The target was a bacterial polyketide cyclase.

Target sequence: MQIESTILIHAPAASVFALYADVANWTDWDPDVKSASINGAFASGSTGVIVPNGGPKSTVVFNQVVPNRGFHVLCKLPLCRMRFEHELVPAGQATKATHRVVFEGLLAPLFGRLIGAGMRQSQPHALQSLKRVAEERLSAHATPRRTQADGDQPGQPQRR

Starting minibinder sequence: SEARRAEKRDLKREVEETKDRLEAEFREAKKRVVEARPEGERDRIGAEMEEAFGRFMRRFMRSALGAIEHRFAQ

In silico complex, binder last:
């Protein structure tokens, strides 16, 4: 069983990936996260803790961390594993971001029914928030660049 | 809503039914494993299996019921 959503973000993959890599500040874009932390580098094999809003904290393992392309988070449940997949694919000047949750194991059908409906509702909202934050930070950071030659562009009246 | 409360009850019932099935399967598996061991080892192996299954079932019930409460929390 899996739950998947995709969104187009008008920002480079590196900008979006920077938000993923900043685990301590996932609350800036993920409305379902109360807190998050990672032990050590944002890399495959690192452990961390994620506390969802209104739910118990979970210890997790980061996996398949590939700069500017994505990462996975693995969360264990009894006879079930949830894999949270995050994929970034460049699309011109924009990025397609896909978030996917995969339930695996003997009790995947059960935990998929228990947890999945909430995730179907929350996943698109998290992607919309990721898009908003990534695009806002790109705009706020991107001051119009001027060289000395471009800086000779006078005020609007000289544009005539 | 009434539909939401009924769904919660149905999911709790499914968790209890799953618990019962896991317990029945464990009893059968324990019987087979213990009977395949030398008589002098049977009590120890049985007790080890009971302890491990008990820990698993507590984690299972906590996780499953916790997921239900989280999903239906206001």
């Amino acid at each position: 069983m899996q739950i998947e959503s995709t969104i187009l973000i008008h920002a480079p993959a590196a900008s979006v990936f920077a938000l993923y890599a900043d685990v301590a500040n996932w609350t800036d874009w993920d409305p379902d996260v109360k807190s998050a932390s990672i032990n050590g580098a944002f890399a495959s094999g690192s452990t961390g803790v994620i506390v969802p809003n209104g739910g118990p904290k979970s210890t997790v393992v980061f996996n398949q961390v590939v700069p500017n392309r994505g990462f996975h988070v693995l969360c264990k449940l009894p006879l079930c594993r949830m894999r949270f997949e995050h994929e970034l694919v460049p699309a011109g000047q924009a990025t397609k971001a896909t978030h996917r949750v995969v339930f695996e194991g003997l009790l995947a059908p059960l935990f998929g029914r228990l947890i999945g409906a909430g995730m179907r509702q929350s996943q698109p909202h998290a992607l919309q928030s990721l898009k908003r934050v990534a695009e806002e930070r790109l705009s706020a950071h991107a001051t119009p660049r001027r060289t000395q030659a471009d800086g000779d562009q006078p005020g609007q009246p000289q544009r005539r | 809503s009434e539909a939401r409360r009924a769904e919660k009850r149905d999911l709790k019932r499914e968790v209890e039914e799953t618990k019962d099935r896991l317990e029945a399967e464990f009893r059968e598996a324990k019987k087979r494993v213990v009977e395949a061991r030398p008589e002098g080892e049977r009590d120890r192996i049985g007790a080890e299996m009971e302890e491990a299954f008990g820990r698993f079932m507590r984690r299972f019930m906590r996780s499953a019921l916790g997921a239900i409460e989280h999903r239906f929390a206001q």

Every structure and every effect on binding described here came from a computational model's assessment of the interface, and none was measured.

## Trial 1: Ser63→Val and His70→Arg

Making Ser63→Val and His70→Arg in the binder's second helix gave a better predicted binder, which became the working design. Val63 met target Pro78 and Phe111, as serine had, but offered them a wholly nonpolar side chain. Arg70 gave up histidine's hydrogen bonds to the backbone of target Gly54 and Gly55, yet still lay against both and also reached Pro56. Either change could have supplied the gain.

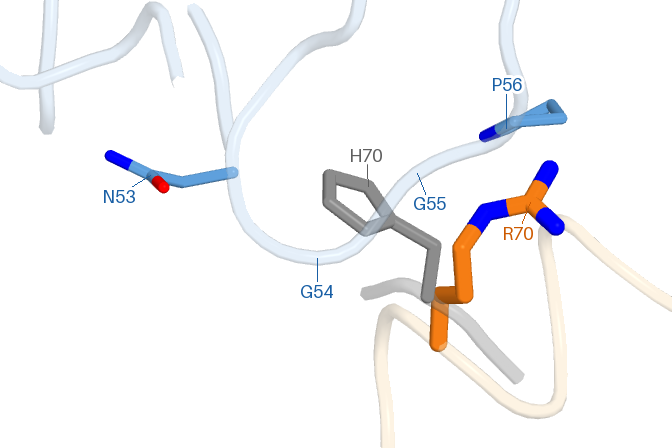
His70→Arg beside target Asn53, Gly54, Gly55 and Pro56, with the old side chain gray, the new one orange and the target's residues blue. Only one of the repeated predictions is pictured each time, with dashes for its possible hydrogen bonds; the description keeps to bonds found in a majority of the models.

## Trial 2: Val63→Thr and Arg70→Pro

With Val63→Thr and Arg70→Pro, the modelled interaction got weaker, and neither change was kept. Thr63 brought a hydroxyl back beside target Pro78 and Phe111. Pro70 touched only Gly54 of the target loop, and neighbouring binder Arg71 lost its hydrogen bond to the backbone of target Arg113. Proline may have distorted the helix, though its effect was not separated from threonine's.

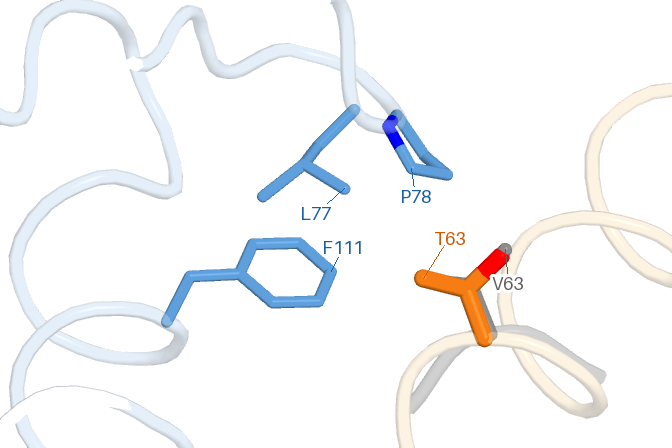
Val63→Thr with target Leu77, Pro78 and Phe111.

## Trial 3: Ala64→Ile

Ala64→Ile, in the second helix, was predicted to be very harmful and was discarded. Alanine had rested against target Phe111, whereas the isoleucine variant could not be placed reliably on the target. A bulky, branched side chain probably did not fit where a methyl group had sat.

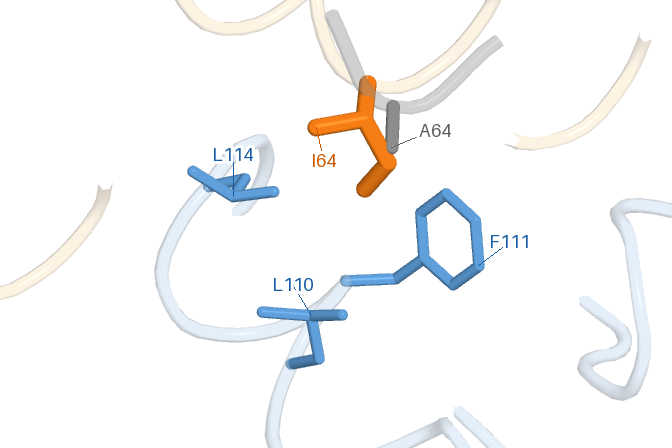
Ala64→Ile near target Leu110, Phe111 and Leu114.

## Trial 4: Arg59→His and Ile68→Met

Together, the second-helix changes Arg59→His and Ile68→Met were predicted to be harmless but no real help, so the working design stayed as it was. His59 still touched target Pro78 but lacked arginine's hydrogen bond to the Lys76 backbone. Met68 took over isoleucine's contact with target Leu114, and binder Leu11 gained one with target Arg113. Small losses and gains may have cancelled.

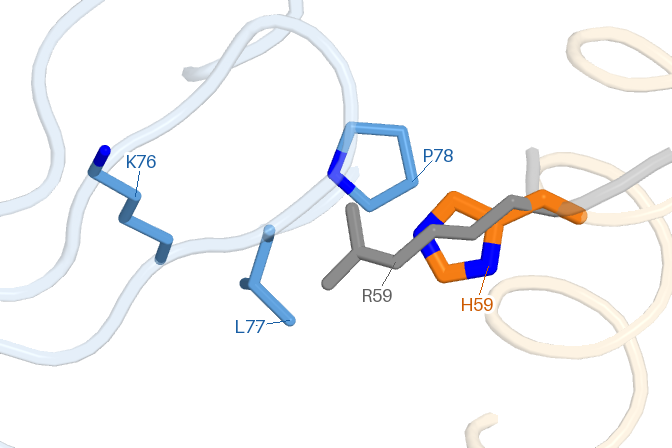
Arg59→His alongside target Lys76, Leu77 and Pro78.

## Trial 5: Lys12→Glu and Ala52→Ser

Lys12→Glu in the first helix and Ala52→Ser in the second made the modelled interaction stronger, and both entered the working design. Neither position had a lasting contact with the target before or after, so the contacts did not explain the gain. An indirect effect on the binder's charge or shape was possible.

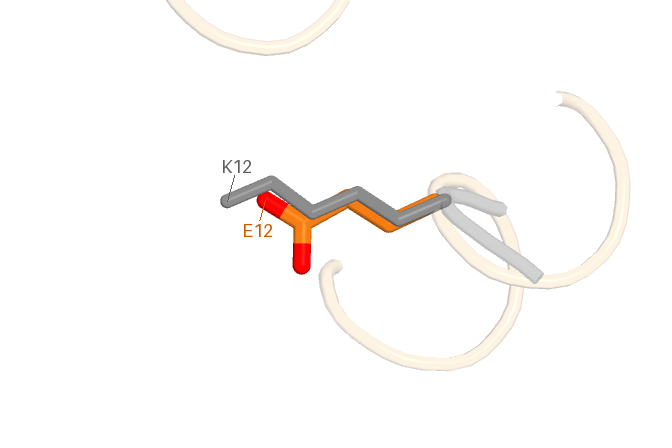
Lys12→Glu, with no target residue near enough to draw.

## Trial 6: Val63→Glu

The Val63→Glu variant was expected to be a much weaker binder, and valine stayed. Valine's contacts with target Pro78 and Phe111 gave way to an uncertain placement of the whole binder. Burying a carboxylate against nonpolar rings is costly, which probably explained why a site that had accommodated serine and threonine did not accept glutamate.

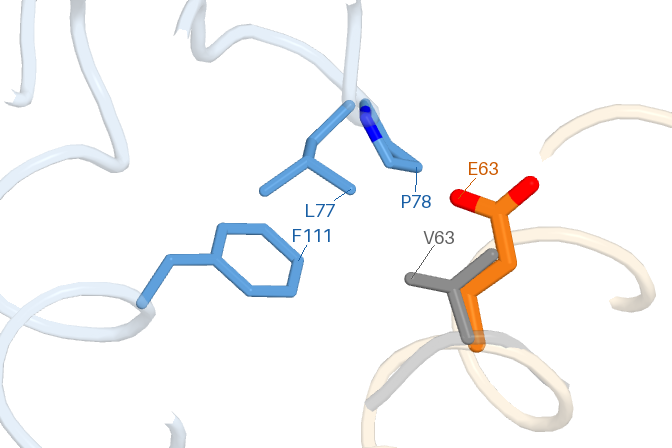
Val63→Glu laid onto the earlier design's pose, with target Leu77, Pro78 and Phe111.

## Trial 7: Thr18→Val and Arg71→Gln

Combining Thr18→Val with Arg71→Gln produced a far poorer predicted binder, which was set aside. In the first helix, Val18 touched target Leu107 and Leu110 just as threonine had. Gln71 lost arginine's hydrogen bond to the target Arg113 backbone and only grazed Arg113 and Leu114. That loss seemed the likelier cause, although neither change was tested alone.

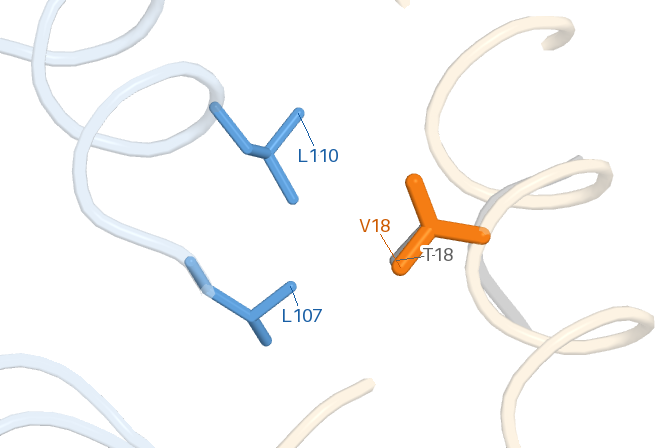
Thr18→Val next to target Leu107 and Leu110.

## Trial 8: Arg37→Lys

Arg37→Lys, in a binder loop, was expected to help and was carried into the working design. The change preserved the positive charge, and neither side chain made a consistent contact with the target. The interface contacts offered no explanation for the improvement.

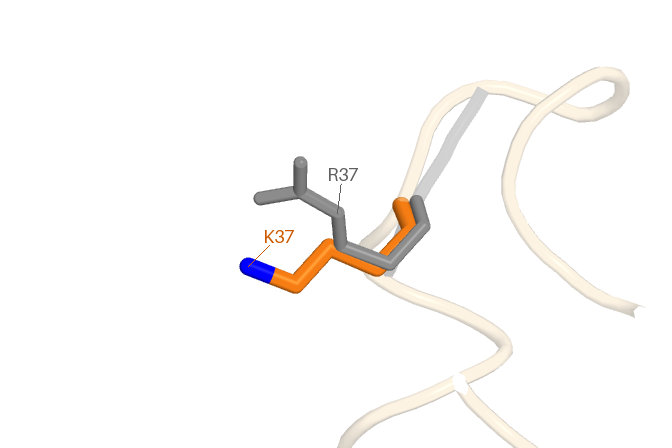
Arg37→Lys, too far from the target for any of its residues to be drawn.

## Trial 9: Glu14→Leu and Phe60→Asp

The pair Glu14→Leu and Phe60→Asp was expected to hurt badly and was not kept. No dependable model of the complex emerged. In the working design, first-helix Glu14 lay against target Leu110 and Arg113 and formed a salt bridge with the latter, while second-helix Phe60 sat among target Pro78, Leu107, Leu110 and Phe111. Removing the charge pair and putting a charge into that hydrophobic patch were both plausible causes.

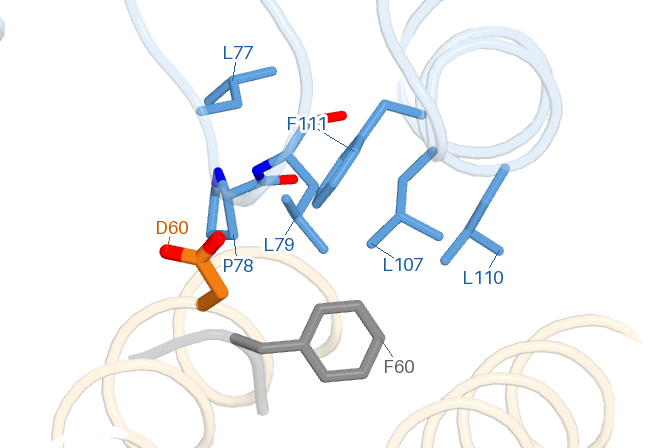
Phe60→Asp laid onto the earlier design's pose, among target Leu77, Pro78, Leu79, Leu107, Leu110 and Phe111.

## Trial 10: Phe60→Ser

Phe60→Ser alone made the modelled interaction far weaker, so phenylalanine was retained. Without the ring that had spanned target Pro78, Leu107, Leu110 and Phe111, the binder had no well-defined position. Small, polar serine presumably left this nonpolar patch unfilled.

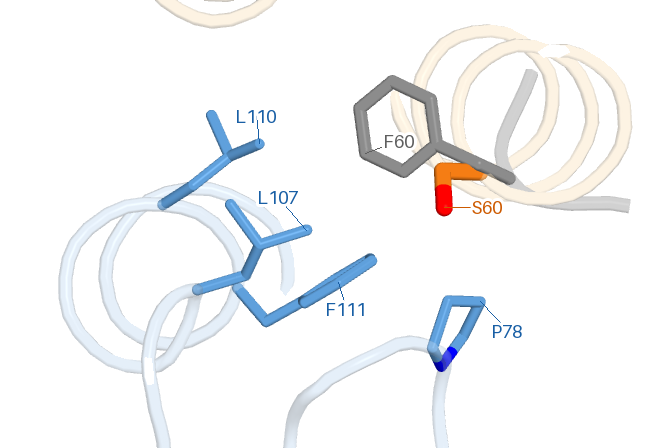
Phe60→Ser with target Pro78, Leu107, Leu110 and Phe111.

## Trial 11: Arg59→Ala and Ala64→Leu

Arg59→Ala with Ala64→Leu was predicted to be severely harmful, and both were dropped. In the working design at this stage, Arg59 rested on target Pro78 and Ala64 only brushed target Phe111 and Leu114. The variant's placement was too uncertain to assign contacts. The result echoed Ala64→Ile and again suggested little room at position 64, though shortening Arg59 may have contributed.

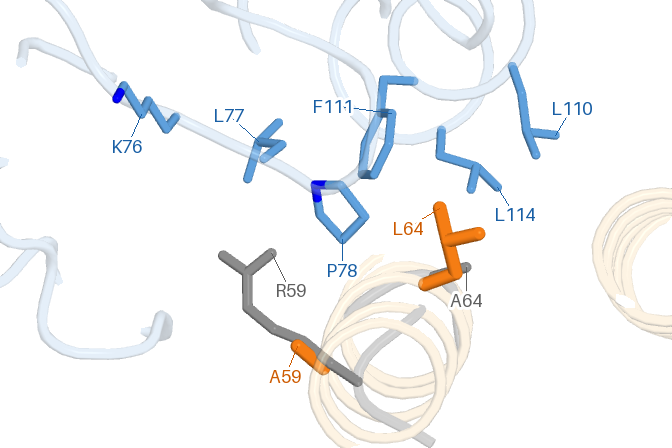
Ala64→Leu and Arg59→Ala with target Lys76, Leu77, Pro78, Leu110, Phe111 and Leu114.

## Trial 12: Glu14→Val and Arg71→Lys

After Glu14→Val and Arg71→Lys, the design was expected to be a far weaker binder and was not taken forward. The model no longer settled on a bound arrangement. Both original residues had engaged target Arg113, Glu14 through a salt bridge and Arg71 through a hydrogen bond to its backbone. Valine has no charge and lysine lacks arginine's broad hydrogen-bonding group, so both links may have gone at once.

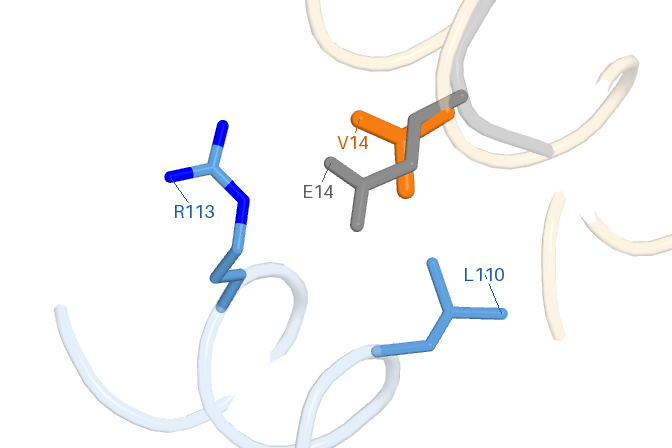
Glu14→Val laid onto the earlier design's pose, beside target Leu110 and Arg113.

## Trial 13: Phe60→Met and Arg71→Leu

Phe60→Met and Arg71→Leu gave a much poorer predicted binder, leaving the working design unchanged. The variant could not be positioned with confidence. Methionine is hydrophobic but may have been a poor substitute for a flat ring among target Pro78, Leu107, Leu110 and Phe111, and a leucine side chain cannot hydrogen-bond to the target Arg113 backbone. The two effects could not be separated.

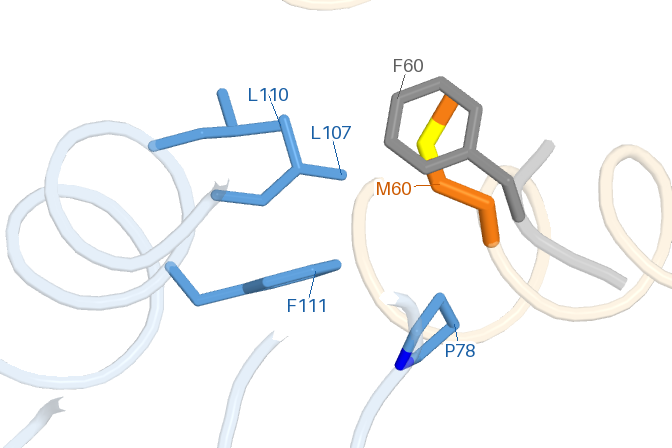
Phe60→Met amid target Pro78, Leu107, Leu110 and Phe111.

## Trial 14: Phe56→Met

Phe56→Met, in the second helix, was expected to hurt and was not adopted. Phenylalanine had covered target Pro78 and Leu79, whereas methionine reached only Leu79. Binder Leu22 gained a contact with that leucine, but binder Glu14 and Val15 stopped packing against target Arg113 and Leu114, respectively. Losing the ring therefore seemed to shift how the binder sat.

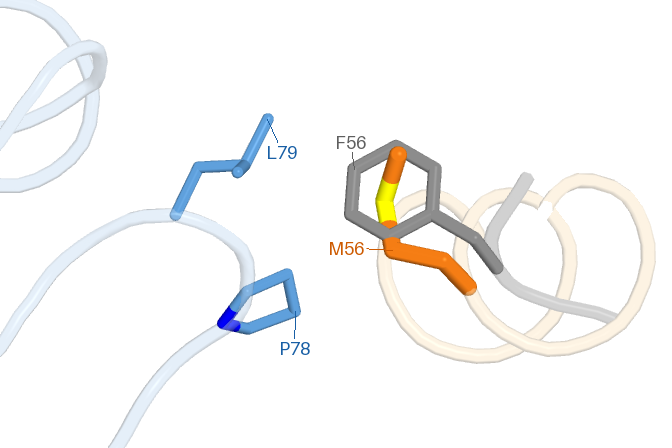
Phe56→Met beside target Pro78 and Leu79.

## Trial 15: Val15→Met and Arg71→Tyr

When Val15→Met was paired with Arg71→Tyr, the modelled interaction got much weaker, and the pair was discarded. Val15 had touched target Leu114 and Arg71 had hydrogen-bonded to the target Arg113 backbone, but the variant yielded no trustworthy complex. The longer methionine may have crowded Leu114, or the rigid tyrosine may have been unable to reproduce arginine's bond.

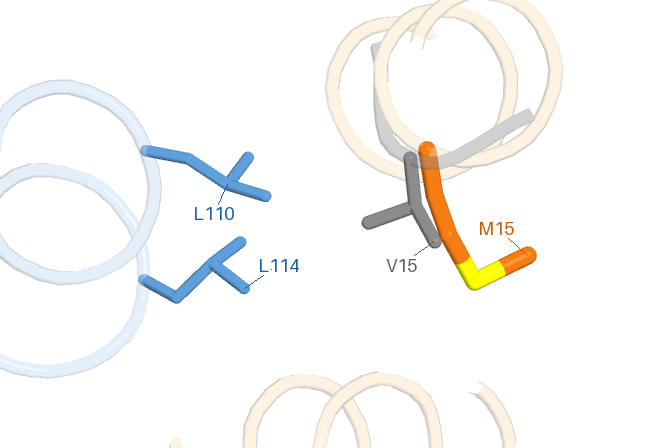
Val15→Met laid onto the earlier design's pose, near target Leu110 and Leu114.

## Trial 16: Val15→Ile and Arg59→His

Val15→Ile and Arg59→His were predicted to be harmful together, so neither was kept. Ile15 still met target Leu114 and His59 still met target Pro78, leaving the loss unexplained by contacts. Since His59 had been tolerated in trial 4, extra bulk at position 15 was a possible cause, but that earlier variant had also differed elsewhere.

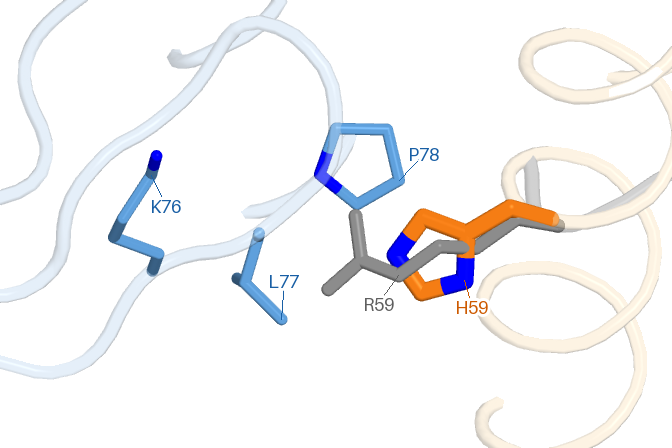
Arg59→His with target Lys76, Leu77 and Pro78.

## Trial 17: Arg70→Ser

Arg70→Ser resulted in a poorer predicted binder, and arginine stayed. Serine made a hydrogen bond to the backbone of target Gly54 but gave up arginine's packing along Gly54, Gly55 and Pro56. Taken with trial 1, this suggested that covering the loop with a long side chain mattered more than hydrogen-bonding to it.

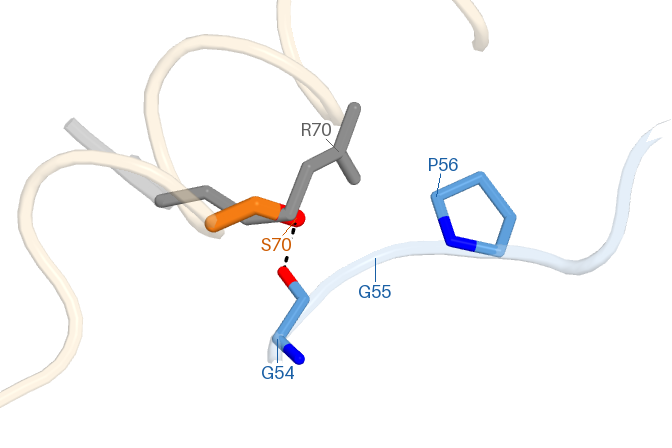
Arg70→Ser by target Gly54, Gly55 and Pro56.

## Trial 18: Ile68→Leu and Arg71→Lys

The variant carrying Ile68→Leu and Arg71→Lys was expected to be a weaker binder and was set aside. Leu68 kept the contact with target Leu114, while Lys71 leaned on that same leucine instead of bonding to the target Arg113 backbone. Binder Val15 also lost touch with target Leu114, and binder Arg70 with target Gly54. The missing hydrogen bond or the altered branching at position 68 may have loosened the fit. The milder loss than in trial 12 suggested that Glu14→Val had added to the damage there.

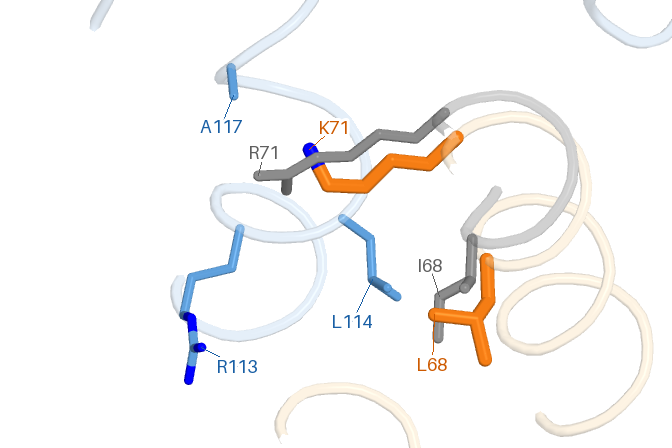
Arg71→Lys and Ile68→Leu with target Arg113, Leu114 and Ala117.

## The final design

The best design overall was the working design reached in trial 8, carrying Lys12→Glu, Arg37→Lys, Ala52→Ser, Ser63→Val and His70→Arg. It was a far better predicted binder than the starting design, and its interface was modelled with confidence.

Final sequence: SEARRAEKRDLEREVEETKDRLEAEFREAKKRVVEAKPEGERDRIGAEMEESFGRFMRRFMRVALGAIERRFAQ

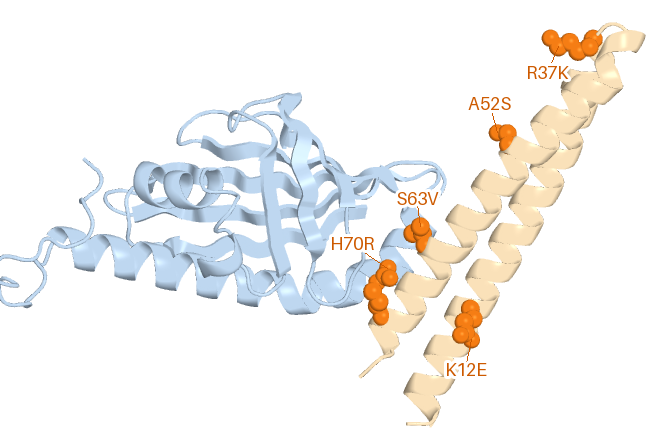
The whole final complex, with the target pale blue, the binder pale orange and the side chains that differ from the start as orange spheres.

## What the predictions favored

The predictions favored a hydrophobic face spanning the target's Pro78–Leu79 loop and its Leu107, Leu110, Phe111 and Leu114 surface. On the binder, that meant phenylalanine at positions 56 and 60, a compact nonpolar valine at 63 and a small alanine at 64. Binder Leu11, Val15 and Ile68 gathered around target Leu114, with Thr18 against target Leu107 and Leu110, and Arg59 against target Pro78.

Around this core, the favored binder held target Arg113 through both an acidic Glu14 and a hydrogen-bonding Arg71, and laid the long Arg70 along target Gly54 to Pro56. Every variant that replaced Glu14 or Arg71 fared worse, though each carried a second change. Binder Glu12 and Ser52, as a pair, and Lys37 were also favored, for reasons the contacts did not reveal.

The predictions argued most clearly against bulk at position 64, a negative charge at 63 and a small polar residue at 60. Trading the ring at 56 for methionine or shortening Arg70 to serine was also disfavored, though less severely.